Nanobody mutations against a Chromobacterium DUF1902 protein

How does a binder grip a surface where charged and greasy side chains lie side by side? Covering hydrocarbon is usually favorable, but covering a charge costs it water, and something must compensate. This is the problem posed by our target, a DUF1902 domain-containing protein from Chromobacterium, shown here as what may be a single domain.

Target: MKPFSVHAVRDAEAGVWVASSKDVRGLVAEASTREELVAKLKVRIPELLELNDQPLPEGEIRFRLKWEEVSTEVICD

Starting nanobody: QVQLQESGGGLVQAGGSLRLSCAASGRTDSIEYMGWFRQAPGKEREFVAAIGALDGDTKYVDSVKGRFTISRDNSKNTVYLEMNSLKPEDTAVYYCGAAKEVLLYPELDSDYDYWGQGTQVTVSS

The predicted pose of the binder on its target:
């Protein structure tokens, strides 16, 4: 079972990290620090998976973060 | 590639204290979770404690709550297990584990990517 992929992009103008994911529908989360963002994602991801009716066995919720400070075409997609 | 080095094990009398350390080296920026597990002779490896590398969230097995404390240093490359009020039942080889993912179920040893060699803790009465 592969972990969910989460991309966290620095928004320097707003002073936050903004997280999104193609694997978790509707995921948008932001925080001023990486530590705060991880704490929010640990709450938000299970909530969204439940709301989206995405079936997961217990012990399978894992996610991998990619931290990006410079915008790229991958992020714009 | 991450290497984990445990230290701090030894022989201690019941009621005593020990502090285990787990130093991570290599690609440590990829670590999202670290944990302690233990294995007594003839038993399966069991979960002891875990900590989130960035958010500092902690979890413990019930049998050690109030006696053991997991913590990390400011670099977040070293994790400690402070063990107080030790009992003979705590005798085991203690292993440090690290995972590349944020774990919601850090008690599952199959989710950890890297392991140390272990350090022996022996509690005599």
């Amino acid at each position: 079972m592969k972990p969910f992929s989460v991309h966290a992009v620095r928004d320097a103008e707003a002073g936050v990290w903004v997280a999104s994911s193609k694997d978790v529908r509707g995921l948008v989360a932001e925080a001023s620090t990486r530590e705060e963002l991880v704490a929010k994602l640990k709450v938000r991801i299970p909530e969204l998976l439940e709301l989206n009716d995405q079936p997961l066995p217990e012990g399978e919720i894992r996610f991998r973060l990619k931290w990006e400070e410079v915008s790229t075409e991958v992020i714009c997609d | 590639q991450v290497q984990l080095q445990e230290s701090g094990g030894g022989l201690v009398q019941a009621g005593g204290s020990l502090r285990l350390s787990c130093a991570a080296s290599g690609r440590t920026d990829s670590i999202e979770y670290m944990g302690w597990f233990r294995q007594a002779p003839g038993k399966e490896r069991e979960f002891v404690a875990a900590i989130g590398a960035l958010d500092g969230d902690t979890k413990y097995v019930d049998s050690v709550k109030g006696r053991f404390t997991i913590s990390r240093d400011n670099s977040k490359n070293t994790v400690y297990l402070e063990m107080n009020s030790l009992k003979p039942e705590d005798t085991a080889v203690y292993y440090c584990g690290a995972a590349k993912e944020v774990l919601l179920y850090p008690e599952l040893d199959s989710d950890y990517d890297y392991w140390g060699q272990g350090t022996q803790v022996t509690v005599s009465s």

Numbering runs sequentially along each chain, without an antibody numbering scheme. The nanobody's CDR2 loop meets a helical face of the target around Val38 and Lys42, while CDR3 follows the strand carrying the target's Arg62, Phe63 and Arg64.

All structures and outcomes here are computed, not measured: each change in binding reflects how a structure prediction model rates that variant's interface. Every variant is built on, and compared with, the working design, meaning the best so far.

1. What does E101G do? Glu101, in CDR3, lies against the target's Pro3, Arg62, Phe63 and Arg64, forming a salt bridge with Arg64. Prediction: The variant underperforms in silico and is dropped. The model cannot place it reliably, so its contacts are unknown. Glycine gives up both charge and packing, and may also loosen the loop.

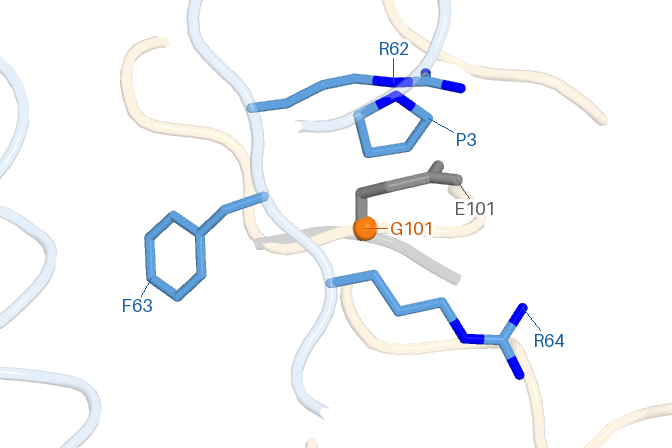
E101G beside the target's Pro3, Arg62, Phe63 and Arg64; close-ups show old side chains in gray, new ones in orange and target residues in blue. Throughout, dashed lines are the polar contacts of just the one model drawn; the text goes by what most predictions agree on, which may be fewer bonds.

2. How does D55A/E101T fare? Asp55, in CDR2, touches the target's Val38 and pairs with its Lys42, while Glu101 pairs with its Arg64. Prediction: This is a poorer predicted binder, with no dependable binding geometry. Losing two acids that face positive charges is a plausible cause, though their shares cannot be separated.

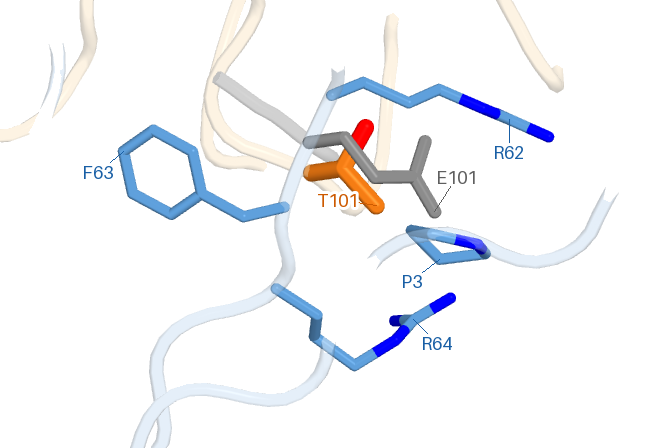
E101T with the target's Pro3, Arg62, Phe63 and Arg64.

3. What about D109E? This lengthens an acidic CDR3 side chain that has no consistent contact with the target. Prediction: The variant performs about the same in silico, and the starting design stays. Glu109 also stays clear of the target, probably leaving the extra methylene with little to do.

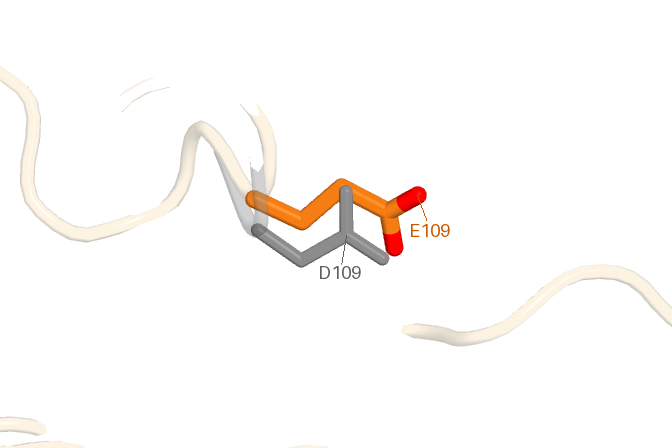
D109E, with no target residue near enough to draw.

4. What follows from L104R/Y105L? In CDR3, Leu104 rests on the target's Lys42, Pro46 and Ile61, and Tyr105 on its Glu58 and Gly59. Prediction: The variant underperforms badly in silico, and its placement is uncertain. Arginine would bring a positive charge into a largely nonpolar spot beside the target's Lys42, a likely penalty, although Leu105 may contribute.

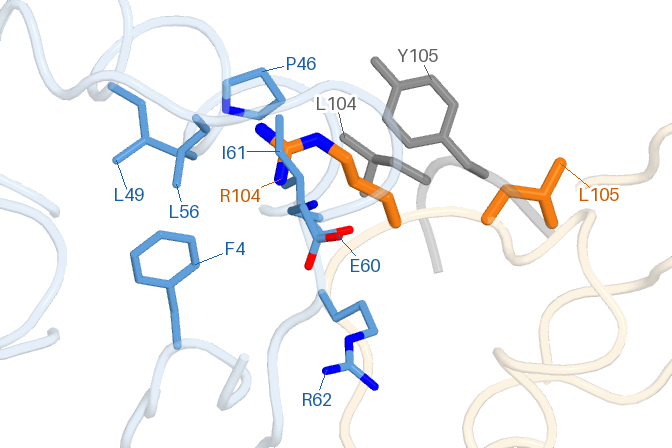
L104R/Y105L laid onto the earlier design's pose, near target residues including Pro46, Leu49, Glu60 and Ile61.

5. And L104W/Y105F, at the same positions? The leucine against the target's Pro46 and Ile61 grows into tryptophan, and the tyrosine by its Glu58 loses a hydroxyl. Prediction: A poorer predicted binder results, again without a trustworthy pose. Tryptophan may be too bulky here, but the two mutations are not tested apart.

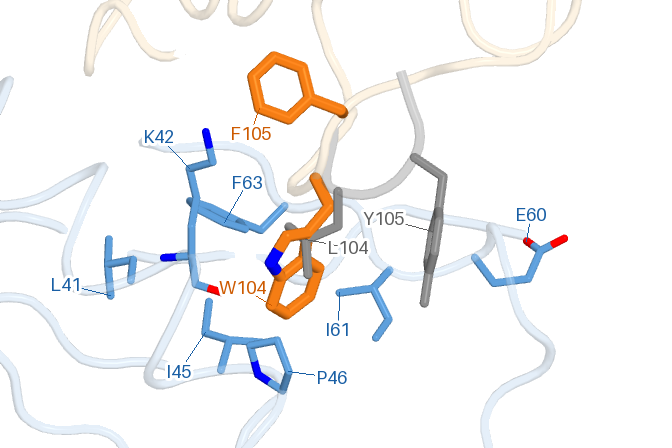
L104W/Y105F superimposed on the earlier design's pose, with target residues including Lys42, Pro46, Ile61 and Phe63.

6. What does M34V/L54I bring? Met34, in CDR1, has no regular target contact, whereas Leu54, in CDR2, touches the target's Glu35, Val38 and Trp67. Prediction: The variant outperforms the starting sequence in silico and becomes the working design. Ile54 keeps those neighbors and adds the target's Arg34, while Val34 stays out of the interface. Isoleucine's branching may fit this patch better, or valine may help by adjusting the nanobody's own packing.

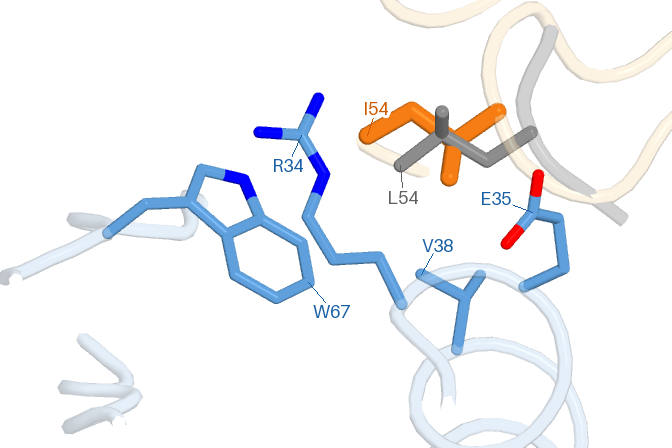
L54I among the target's Arg34, Glu35, Val38 and Trp67.

7. How does the interface take D57Y/E101W/L108H? Asp57, in CDR2, pairs with the target's Lys42, Glu101 now bridges both its Arg62 and Arg64, and Leu108, in CDR3, covers its Gly59. Prediction: This is a much poorer predicted binder, and no convincing complex emerges. The aromatic rings cannot replace the acids' salt bridges, which probably matters, though no single mutation can be blamed.

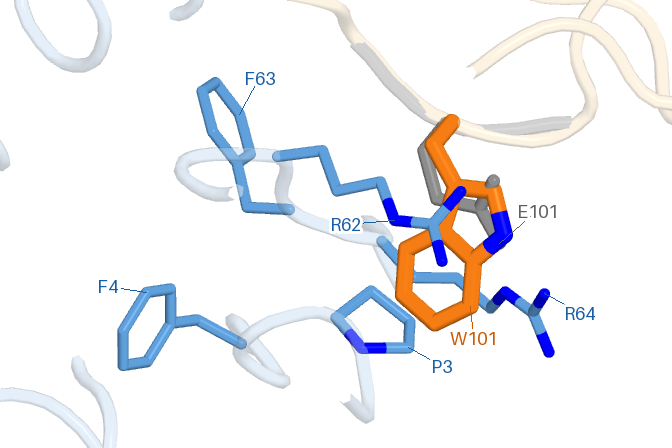
E101W overlaid on the earlier design's pose, with the target's Pro3, Phe4, Arg62, Phe63 and Arg64.

8. Where does D55S/E107L/L108A lead? Asp55 touches the target's Glu35 and Val38 and pairs with its Lys42. In CDR3, Glu107 has no lasting contact, and Leu108 meets the target's Gly59. Prediction: In silico, the variant underperforms by a wide margin and cannot be positioned with confidence. Serine lacks the charge that complements lysine, and alanine has less reach than leucine; either loss could count.

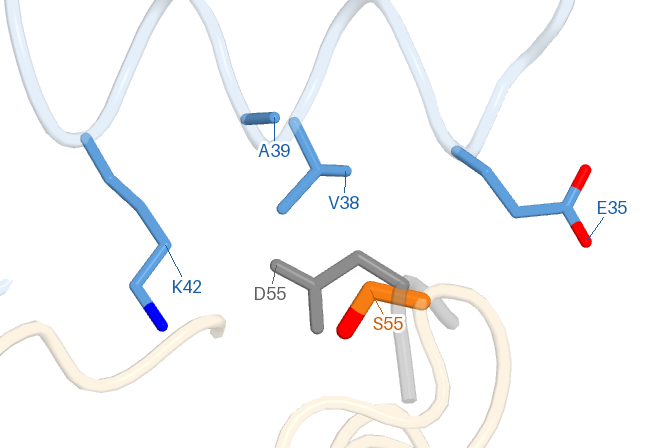
D55S with the target's Glu35, Val38, Ala39 and Lys42.

9. What is the effect of K100P? Lys100, in CDR3, holds its positive charge close to the target's Arg64. Prediction: Predicted binding is essentially unchanged, so the mutation is not kept. Pro100 rests against Arg64, while the nanobody's Tyr105 loses touch with the target's Glu58. Either the repulsion is minor or its relief is offset elsewhere in the loop.

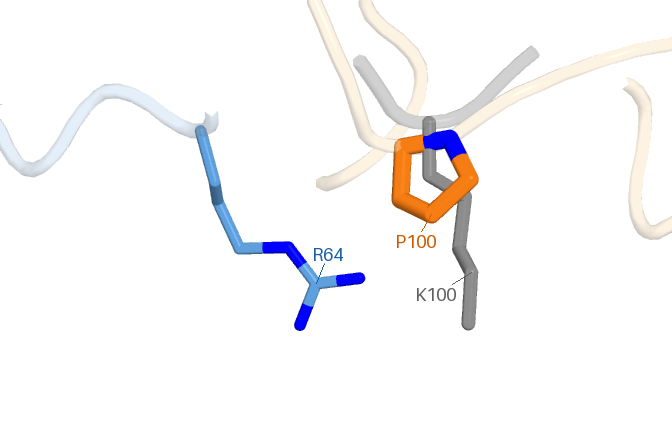
K100P next to the target's Arg64.

10. What happens with K100Y/L104Y? Lys100 neighbors the target's Arg64. Leu104 now touches the target's Lys42, Pro46, Ile61 and Phe63, and shares a backbone hydrogen bond with Ile61. Prediction: The variant is a poorer predicted binder. Tyr100 lies against Arg64, and Tyr104 keeps leucine's neighbors but trades the Ile61 hydrogen bond for one to the backbone of Lys42. The nanobody's Glu32 gains a hydrogen bond to Trp67, while its Tyr105 leaves Ile61 and its Leu108 leaves Gly59. The larger ring at 104 may displace the loop, though Tyr100 could share responsibility.

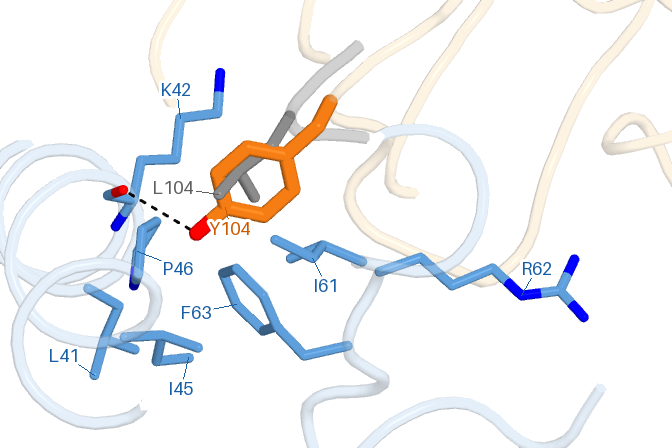
L104Y among target residues including Lys42, Pro46, Ile61 and Phe63.

11. What does L104I do alone? It moves the branch point of the side chain that touches the target's Lys42, Pro46, Ile61 and Phe63. Prediction: This variant outperforms the working design in silico and replaces it. Ile104 keeps Pro46, Ile61 and Phe63, but loses Lys42 and the backbone bond to Ile61. The nanobody's Asp111 reaches the target's Gly59 as Tyr105 and Leu108 leave it, and its Tyr33 no longer packs against Lys42. These contacts do not explain the gain; beta branching may favor an extended loop shape.

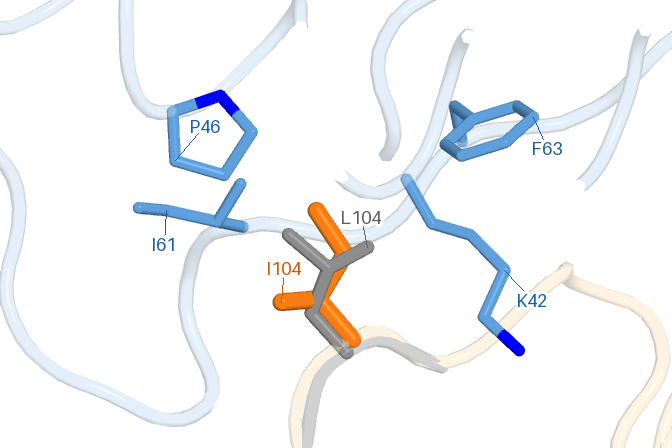
L104I with the target's Lys42, Pro46, Ile61 and Phe63.

12. How about A53I/Y105A? Ala53, in CDR2, makes no persistent target contact, and Tyr105 lies on the target's Glu58 and Ile61. Prediction: The pair gives a better predicted binder, and both mutations carry forward. Ile53 stays off the target, and Ala105 touches only Glu58. The nanobody's Ile104 exchanges Pro46 for Glu58, its Leu108 shifts from Glu58 to Gly59, and its Glu107 no longer sits near the like-charged Glu58. Removing the ring may let CDR3 settle, although Ile53 could help indirectly.

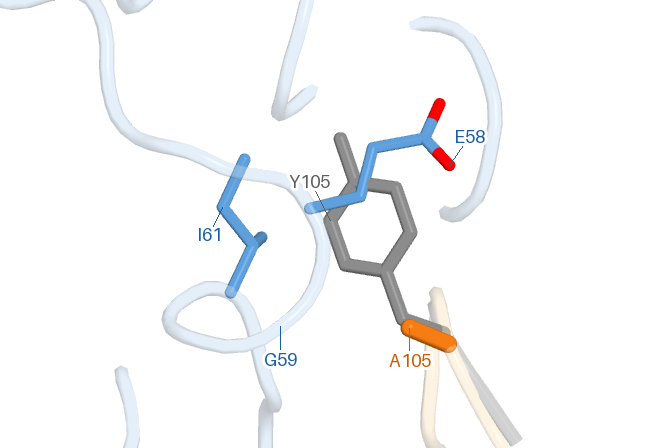
Y105A near the target's Glu58, Gly59 and Ile61.

13. What comes of E32I/Y33T/D111L? In CDR1, Glu32 has no stable contact and Tyr33 hydrogen-bonds to the target's Lys42. In CDR3, Asp111 forms a salt bridge with the target's Arg62. Prediction: The variant outperforms in silico and is the new working design. Neither Ile32 nor Thr33 holds a contact, and Leu111 lies against Arg62. The nanobody's Ile104 regains its backbone bond to Ile61, while its Ile54 loses Glu35. Leucine may suit arginine's hydrocarbon stem while Glu101 supplies the countercharge, but the credit belongs to all three mutations together.

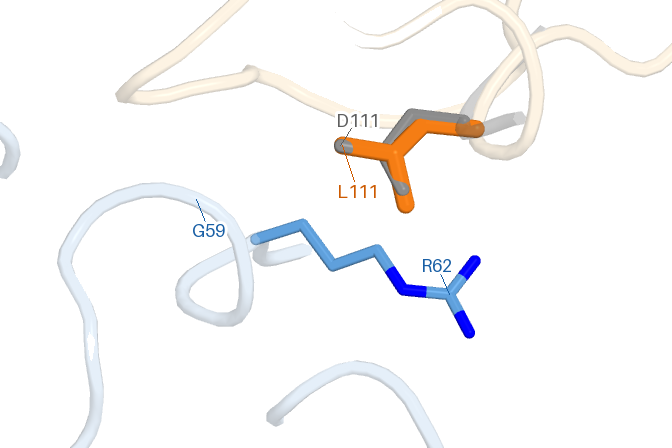
D111L beside the target's Gly59 and Arg62.

14. How does D55G/L108Y compare? Asp55 still touches the target's Glu35 and Val38 and bridges to its Lys42, and Leu108 sits on its Gly59. Prediction: The variant is a far poorer predicted binder. Tyr108 maintains the Gly59 contact, but Gly55 only grazes Glu35. The missing salt bridge and packing at 55 are the likelier cause, though this is not isolated.

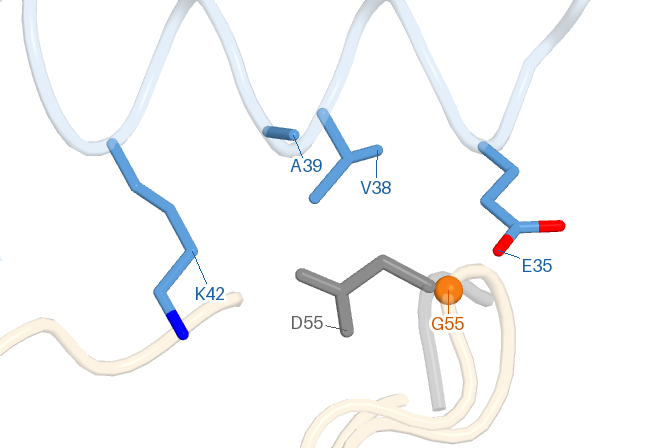
D55G with the target's Glu35, Val38, Ala39 and Lys42.

15. And K100R/L111P? Lys100 lies against the like-charged Arg64 of the target, and Leu111 against its Arg62. Prediction: The variant is about level in silico, and the working design stands. Arg100 behaves much as lysine does, while Pro111 hardly reaches Arg62. Unless the effects cancel, close packing at 111 seems to add little.

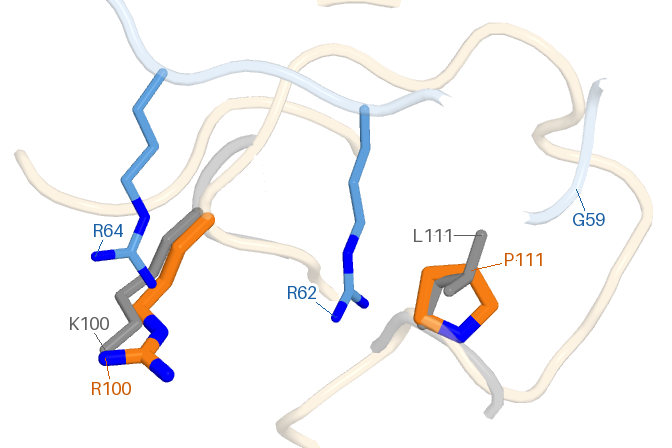
K100R/L111P near the target's Gly59, Arg62 and Arg64.

16. What does D55S/K100A/V102Y do? Asp55 pairs with the target's Lys42, and Lys100 touches its Arg64. Val102, in CDR3, nestles among the target's Val38, Lys42 and Phe63, with a backbone hydrogen bond to Phe63. Prediction: The variant underperforms heavily in silico, leaving its pose unresolved. Tyrosine may crowd valine's niche just as serine gives up the salt bridge, but the individual effects are unknown.

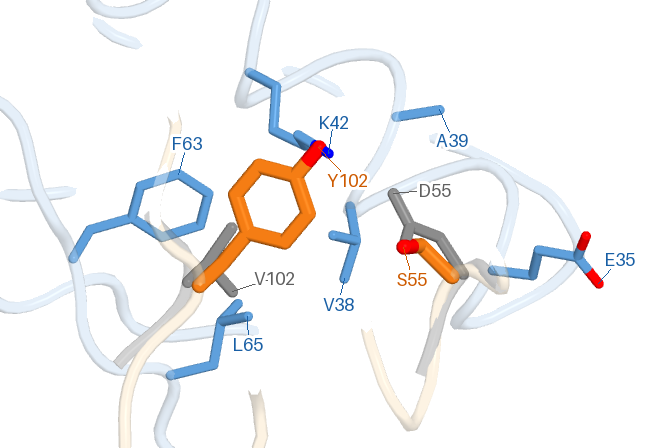
V102Y and D55S laid onto the earlier design's pose, with target residues including Val38, Lys42, Phe63 and Leu65.

The best design overall is variant 13, carrying E32I/Y33T/M34V/A53I/L54I/L104I/Y105A/D111L. It is a far better predicted binder than the start, with a confidently modelled interface.

Final nanobody: QVQLQESGGGLVQAGGSLRLSCAASGRTDSIITVGWFRQAPGKEREFVAAIGIIDGDTKYVDSVKGRFTISRDNSKNTVYLEMNSLKPEDTAVYYCGAAKEVLIAPELDSLYDYWGQGTQVTVSS

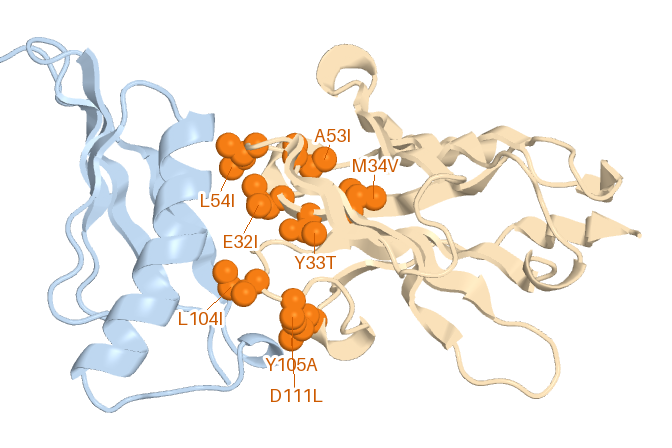
The whole final complex, with the target in pale blue, the binder in pale orange and side chains that differ from the start as orange spheres.

So what does this target want? The predictions favor acids facing its positive charges: the nanobody's Asp55 and Asp57 at Lys42, and its Glu101 at Arg62 and Arg64. Only Glu101 is tested alone, but every variant replacing one of these acids underperforms. Not every salt bridge is needed, since the best design does without Asp111.

They also favor compact, branched hydrophobic side chains: Ile54 against the target's Val38 and Trp67, Val102 against its Phe63, and Ile104 against its Ile61, the last two adding backbone hydrogen bonds. The nanobody's Leu103 and Leu108 cover the target's Arg62 and Gly59; the first is never varied, and the second changes only in losing combinations.

Nanobody positions 100, 109 and 111 appear tolerant, and alanine suffices at 105. The predictions argue against removing the three acids and, on the evidence of combined mutations, against arginine at 104 or large aromatic rings at 102 and 104.